The target is the UPF0122 protein from Fusobacterium animalis: MILDKFVEIANLFEIYSSLLSEKQKEYLEDHFENDLSLSEIAKNNNVSRQAIYDNIKRGIALLYDYEDKLKFYQIKKT

The starting binder is a nanobody of 113 residues: QVQLQESGGGLVQPGGSLRLSCAASGTDSGMIFAGWYRQAPGKERELVASIDMRGSPDYAESVEGRFTISRDNVKNTLYLQMNSLKPEDTAMYYCRDFLGDSWGQGTQVTVSS

Residues are numbered sequentially along each chain, without an antibody numbering scheme. All structures here are predictions, and every effect on binding is computed from them rather than measured.

The site is largely helical. On one side, target I2, K5, F6, I9 and Y64 meet binder F33 in CDR1, L47 in the framework, D52, M53 and R54 in CDR2, and F98 in CDR3. On the other, a target helix presents R49, Q50, Y53, I56, K57 and I60, mainly to CDR1 and CDR3. Each variant is made from the running best and compared with it, beginning with the starting nanobody.

Mutating I to V at position 32 is predicted to weaken binding. Binder I32 lies against target K57 and I60, whereas valine, shorter by a carbon, reaches only K57. The extra length probably matters because it covers the hydrophobic side chain of I60.

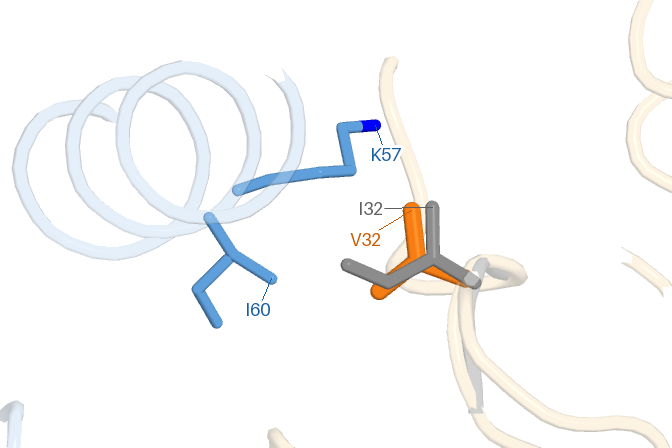
I to V at position 32 beside target K57 and I60, with the old side chain in gray, the new one in orange and target residues in blue. Throughout, dashed lines are the polar contacts of just the one model drawn; only those that persist from model to model count as bonds in the text.

With G to S at position 26, predicted binding is about the same. Both residues make a backbone hydrogen bond with target Q50, so the added hydroxyl appears to contribute little. Elsewhere, binder R54 loses its salt bridge to target D68 at no evident net cost. The mutation is not kept.

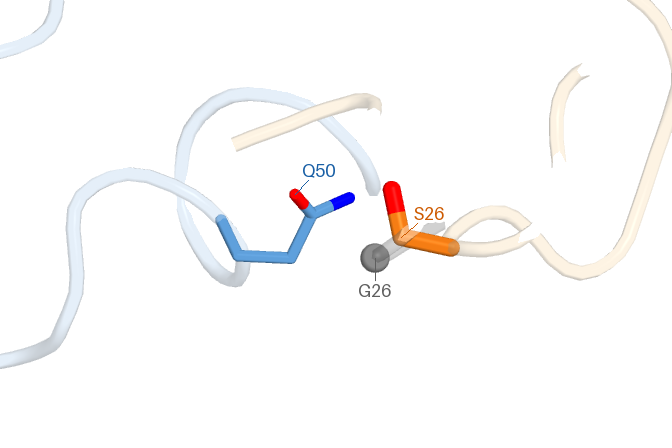
G to S at position 26, shown with target Q50.

A variant combining F to W at position 98 with L to Q at position 99 is expected to be a weaker binder. Binder L99 originally nestles among target Y53, I56, K57 and I60, but glutamine finds no lasting partner. The nanobody docks differently, and position 98 leaves target I2 for I60, A61 and Y64. Putting a polar amide in place of a well-packed leucine is a plausible cause, although the two mutations cannot be separated here.

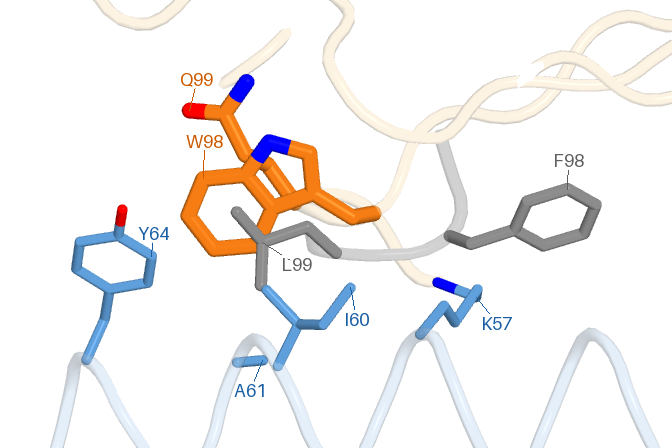
F to W at position 98 and L to Q at position 99 near target K57, I60, A61 and Y64, with the old binder laid onto the new pose.

Pairing D to G at position 28 with S to N at position 56 leaves predicted binding essentially unchanged. Binder D28 forms a salt bridge with target R58 but also sits near the negative charge of target D54. Glycine only grazes D54, so an attraction and a repulsion vanish together and may cancel. Binder position 56 has no stable contact with the target in either form. Neither mutation is carried forward.

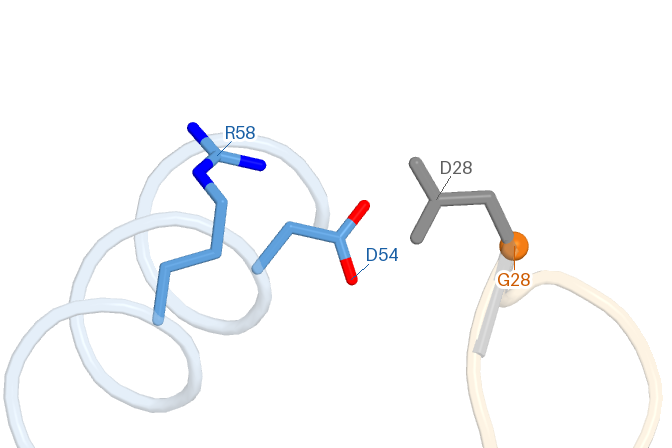
D to G at position 28, shown with target D54 and R58.

The modelled interface deteriorates with D to H at position 52. Histidine still rests against target K5, but it lacks the negative charge that lets aspartate form a salt bridge there. The neighboring binder residues also rearrange: M53 leaves target K5 and I9 for A61, and R54 gains a salt bridge to target D65. The pairing with K5 may therefore help to position CDR2 as well as attract it.

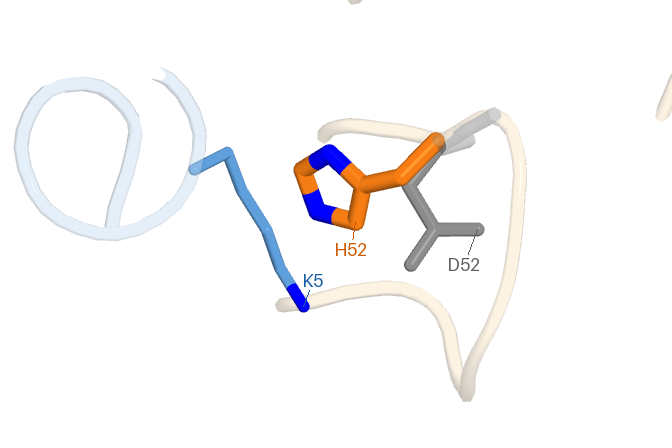
D to H at position 52, next to target K5.

Together, G to H at position 26 and G to A at position 100 are predicted to strengthen binding. In this model, binder H26 leans against target Q50, where glycine made a backbone hydrogen bond. Binder A100 retains the backbone hydrogen bond to target R49 and adds packing against target Y53. Replacing glycines can both fill space and restrict loop motion, but neither mutation can be credited alone. This variant becomes the running best.

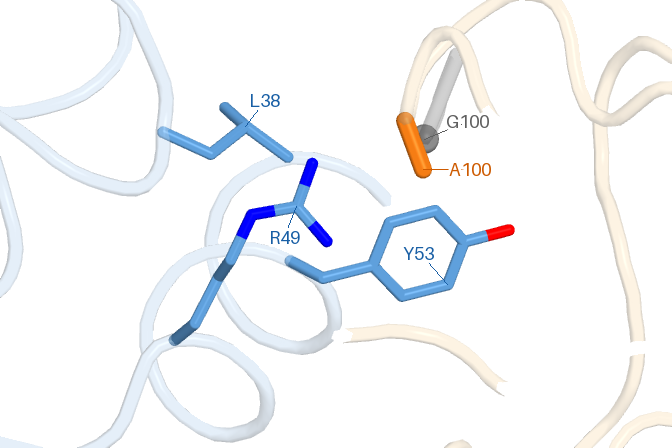
G to A at position 100, among target L38, R49 and Y53.

Predicted binding is far weaker after F to E at position 33. The ring of binder F33 contacts target I2, K5 and F6, and with glutamate the nanobody can no longer be placed reliably on the target. There are thus no new contacts to interpret. A charge is probably costly to bury against this mostly nonpolar patch, even with a lysine nearby.

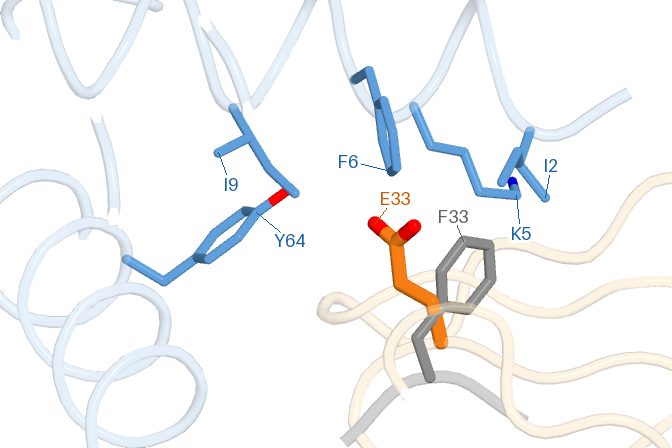
F to E at position 33, shown with target I2, K5, F6, I9 and Y64.

Combining D to E at position 97 with F to W at position 98 makes the modelled interface deteriorate sharply. Binder E97 still touches target Y53 but loses the hydrogen bond to it, while W98 stays on target I2. Binder M53 slips off target K5 and I9, and binder L99 off target I60, and new contacts elsewhere do not compensate. Both mutations preserve chemical character while adding size, which suggests a tight fit, though either could be responsible.

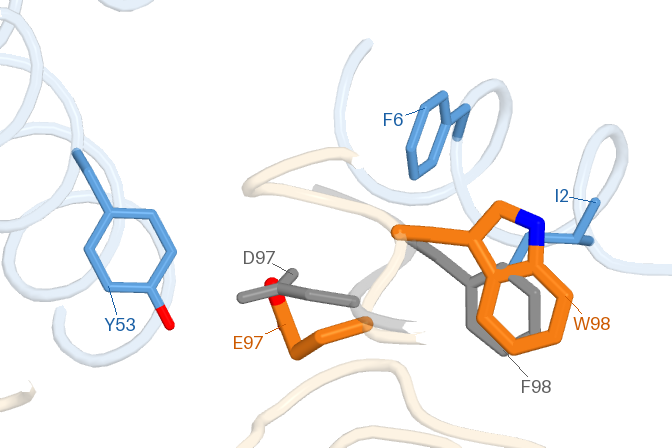
D to E at position 97 and F to W at position 98, with target I2, F6 and Y53.

The mutation A to L at position 100 is predicted to weaken binding. Leucine keeps the contact with target Y53, but the backbone hydrogen bond to target R49 disappears, and binder L99 loses touch with target I56. The branched side chain may nudge CDR3 out of place.

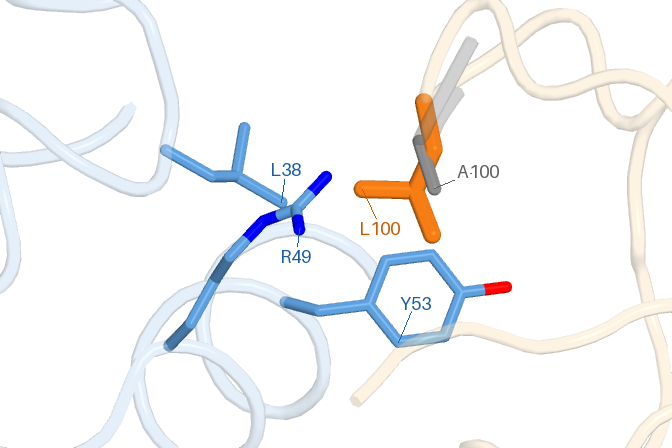
A to L at position 100, among target L38, R49 and Y53.

With A to D at position 100, predicted binding is also weaker. Aspartate retains the backbone hydrogen bond to target R49 and the packing against target Y53, and adds a salt bridge to R49. Binder D28 gains contacts with target D54 and R58 too. These gains do not explain the result, though the cost of stripping water from a carboxylate might.

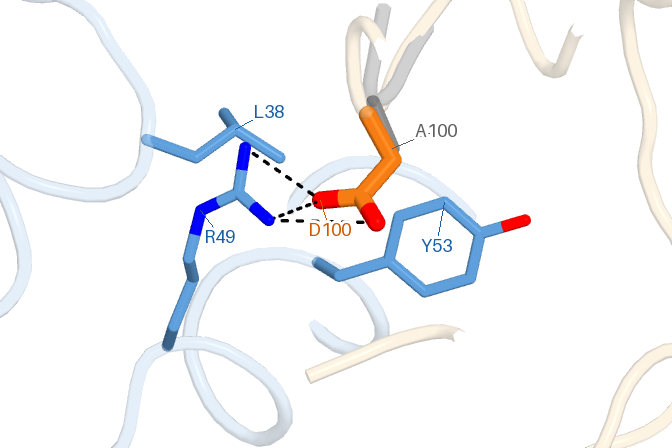
A to D at position 100, among target L38, R49 and Y53.

The variant with M to D at position 53 is expected to be a much weaker binder. Methionine stretches across target K5, I9 and Y64, and the short aspartate trades that packing for a salt bridge to K5. Among other rearrangements, binder R54 comes away from target Y64 and binder L99 from target K57. A charge pair seems a poor substitute for nonpolar coverage here.

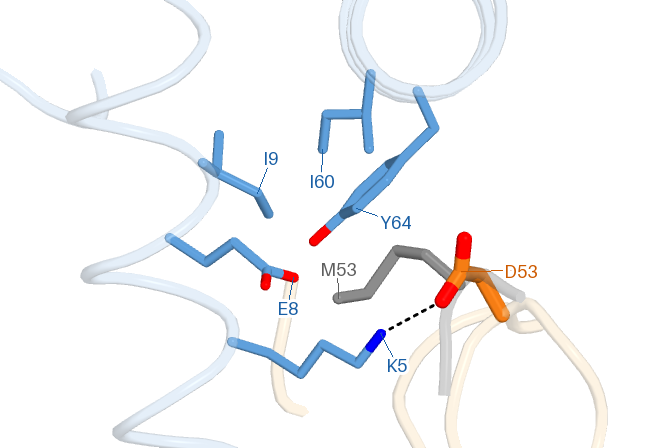
M to D at position 53, shown with target K5, E8, I9, I60 and Y64.

Changing R to Q at position 54 weakens predicted binding. Glutamine lies against target Y64 as arginine does, but cannot form the salt bridge to target D68. Since the packing survives, the positive charge is the likely advantage in this acidic neighborhood.

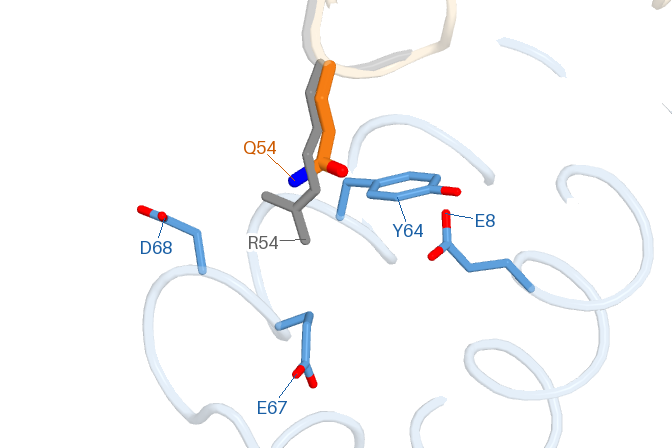
R to Q at position 54, near target E8, Y64, E67 and D68.

The modelled interface holds about level with A to Y at position 100. Tyrosine preserves the backbone hydrogen bond to target R49 and the contact with target Y53, and adds further hydrogen bonding and packing with R49. Size alone therefore cannot explain the leucine result, and extra contacts need not bring a net gain. The running best keeps alanine.

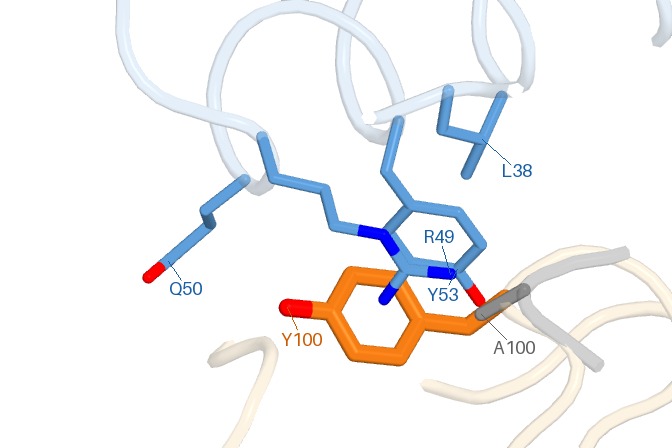
A to Y at position 100, among target L38, R49, Q50 and Y53.

Mutating F to L at position 33 is predicted to weaken binding. Leucine still reaches target I2, K5 and F6, but its surroundings change. Binder M53 moves from target K5 and I9 to A61, binder D52 approaches the like charge of target E8, and binder G30 loses its backbone hydrogen bond to target K57. Leucine is better tolerated than glutamate, yet the aromatic ring seems to help seat the nearby loops.

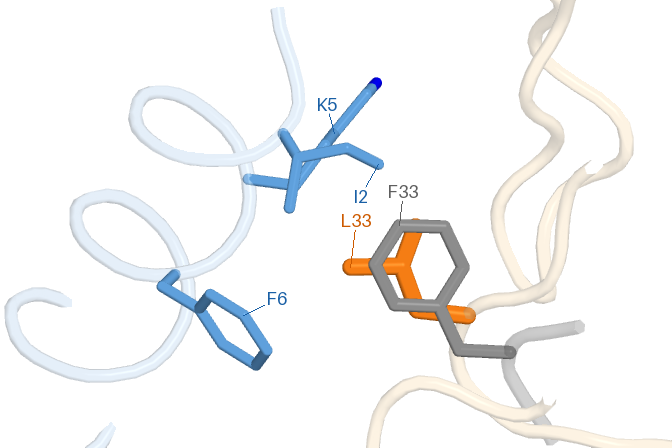
F to L at position 33, facing target I2, K5 and F6.

With T to V at position 27, the modelled interface improves. Threonine contacts target Y53 and hydrogen bonds to target D54 and K57. Valine has a similar shape, with a methyl in place of the hydroxyl, and only brushes Y53 and K57. Meanwhile, backbone hydrogen bonds appear between binder Q1 and target Q50, and between binder D28 and target K57. The benefit may be indirect, arising from how the neighboring backbone settles. V27 joins H26 and A100 in the running best.

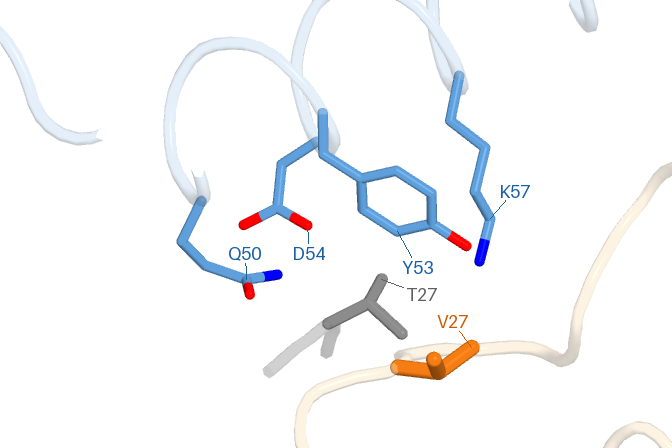
T to V at position 27, beside target Q50, Y53, D54 and K57.

Predicted binding is far weaker with H to Y at position 26. In the running best, binder H26 makes a backbone hydrogen bond with target Q50. Tyrosine gives this up and lies against target Y53, while binder V2 loses its own contact with Y53. The larger ring may displace the nanobody's N-terminus from that surface.

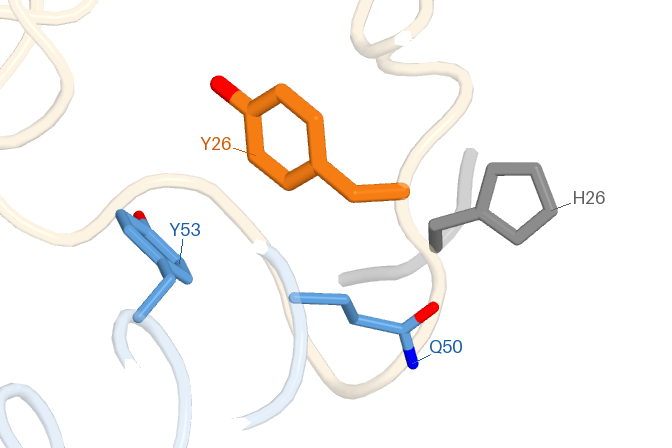
H to Y at position 26, shown with target Q50 and Y53.

A variant carrying D to L at position 28 and G to E at position 30 is expected to be a much weaker binder. Both original residues make backbone hydrogen bonds with target K57. Binder L28 merely skims target R49, Q50 and Y53, while E30 forms a salt bridge with K57 and a backbone hydrogen bond with Y53. The nanobody shifts, separating its Q1 and H26 from target Q50 and its V2 from target Y53. The new charge pair apparently cannot replace the backbone network, though the share of each mutation is unknown.

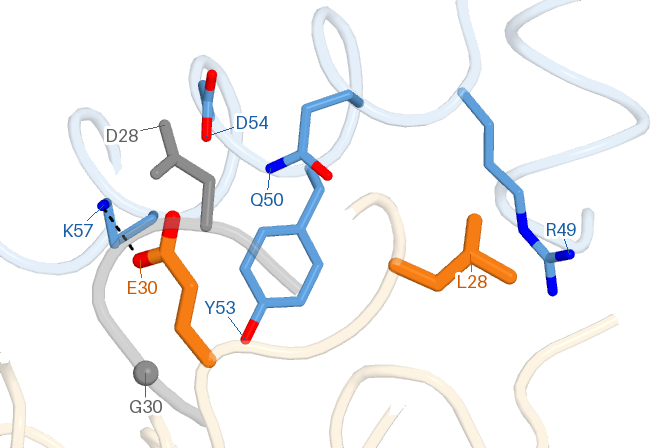
D to L at position 28 and G to E at position 30 near target R49, Q50, Y53, D54 and K57, with the old binder laid onto the new pose.

Making F to L at position 33 together with S to M at position 50 is predicted to weaken binding. Binder S50 hardly reaches target I2, whereas methionine covers target M1, I2 and K5. However, binder L33 loses I2, binder M53 again leaves target K5 and I9, and binder R54 loses a salt bridge that it makes with target E8 in the running best. The pattern resembles that of L33 alone, suggesting that added packing next door does not replace the ring.

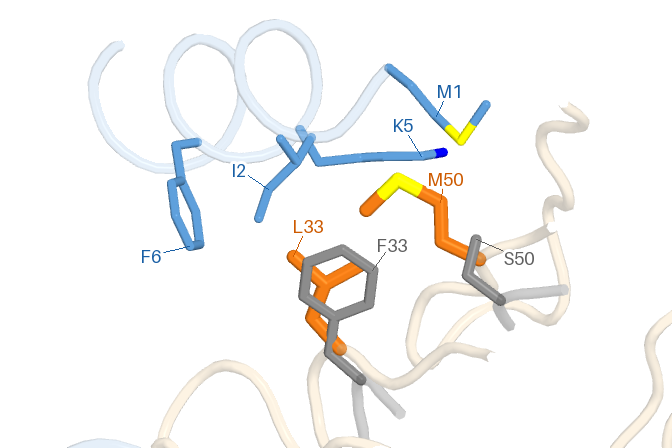
F to L at position 33 and S to M at position 50, with target M1, I2, K5 and F6.

The best design overall carries G to H at position 26, T to V at position 27 and G to A at position 100. Its interface is modelled with confidence, and its predicted binding is far stronger than that of the starting nanobody.

Its sequence is: QVQLQESGGGLVQPGGSLRLSCAASHVDSGMIFAGWYRQAPGKERELVASIDMRGSPDYAESVEGRFTISRDNVKNTLYLQMNSLKPEDTAMYYCRDFLADSWGQGTQVTVSS

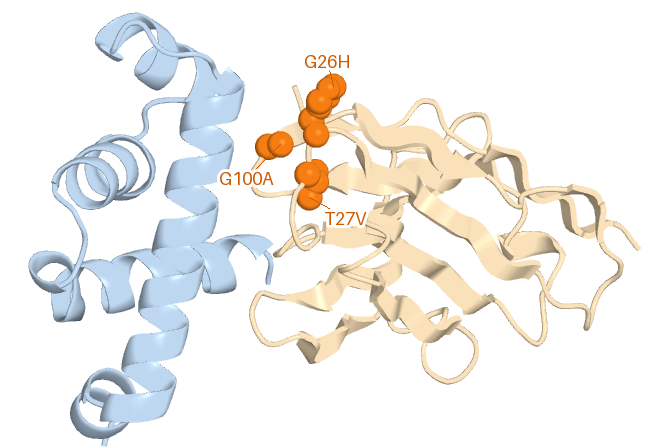
The whole final complex, with the target in pale blue, the binder in pale orange and the side chains that differ from the start as orange spheres.

Against this target, the predictions favor a well-fitted nonpolar center. That means aromatic F33 over target I2, K5 and F6, long and flexible M53 across target K5, I9 and Y64, I32 reaching target I60, and probably L99 among target Y53, I56, K57 and I60. Beside this center, they favor an acid at binder position 52 for target K5 and a base at position 54 for target E8 or D68.

Along the helix bearing target R49, Q50 and K57, the preferred models keep backbone hydrogen bonds involving binder positions 1, 26, 28, 30 and 100, along with the hydrogen bond from binder D97 to target Y53. Histidine suits binder position 26, valine suits 27, and alanine or tyrosine suits 100. The predictions argue against acids at 33, 53 or 100, leucine at 33 or 100, tyrosine at 26, and enlarging 97 and 98, or 28 and 30, together. In these models, a new salt bridge does not make up for lost packing or backbone bonds.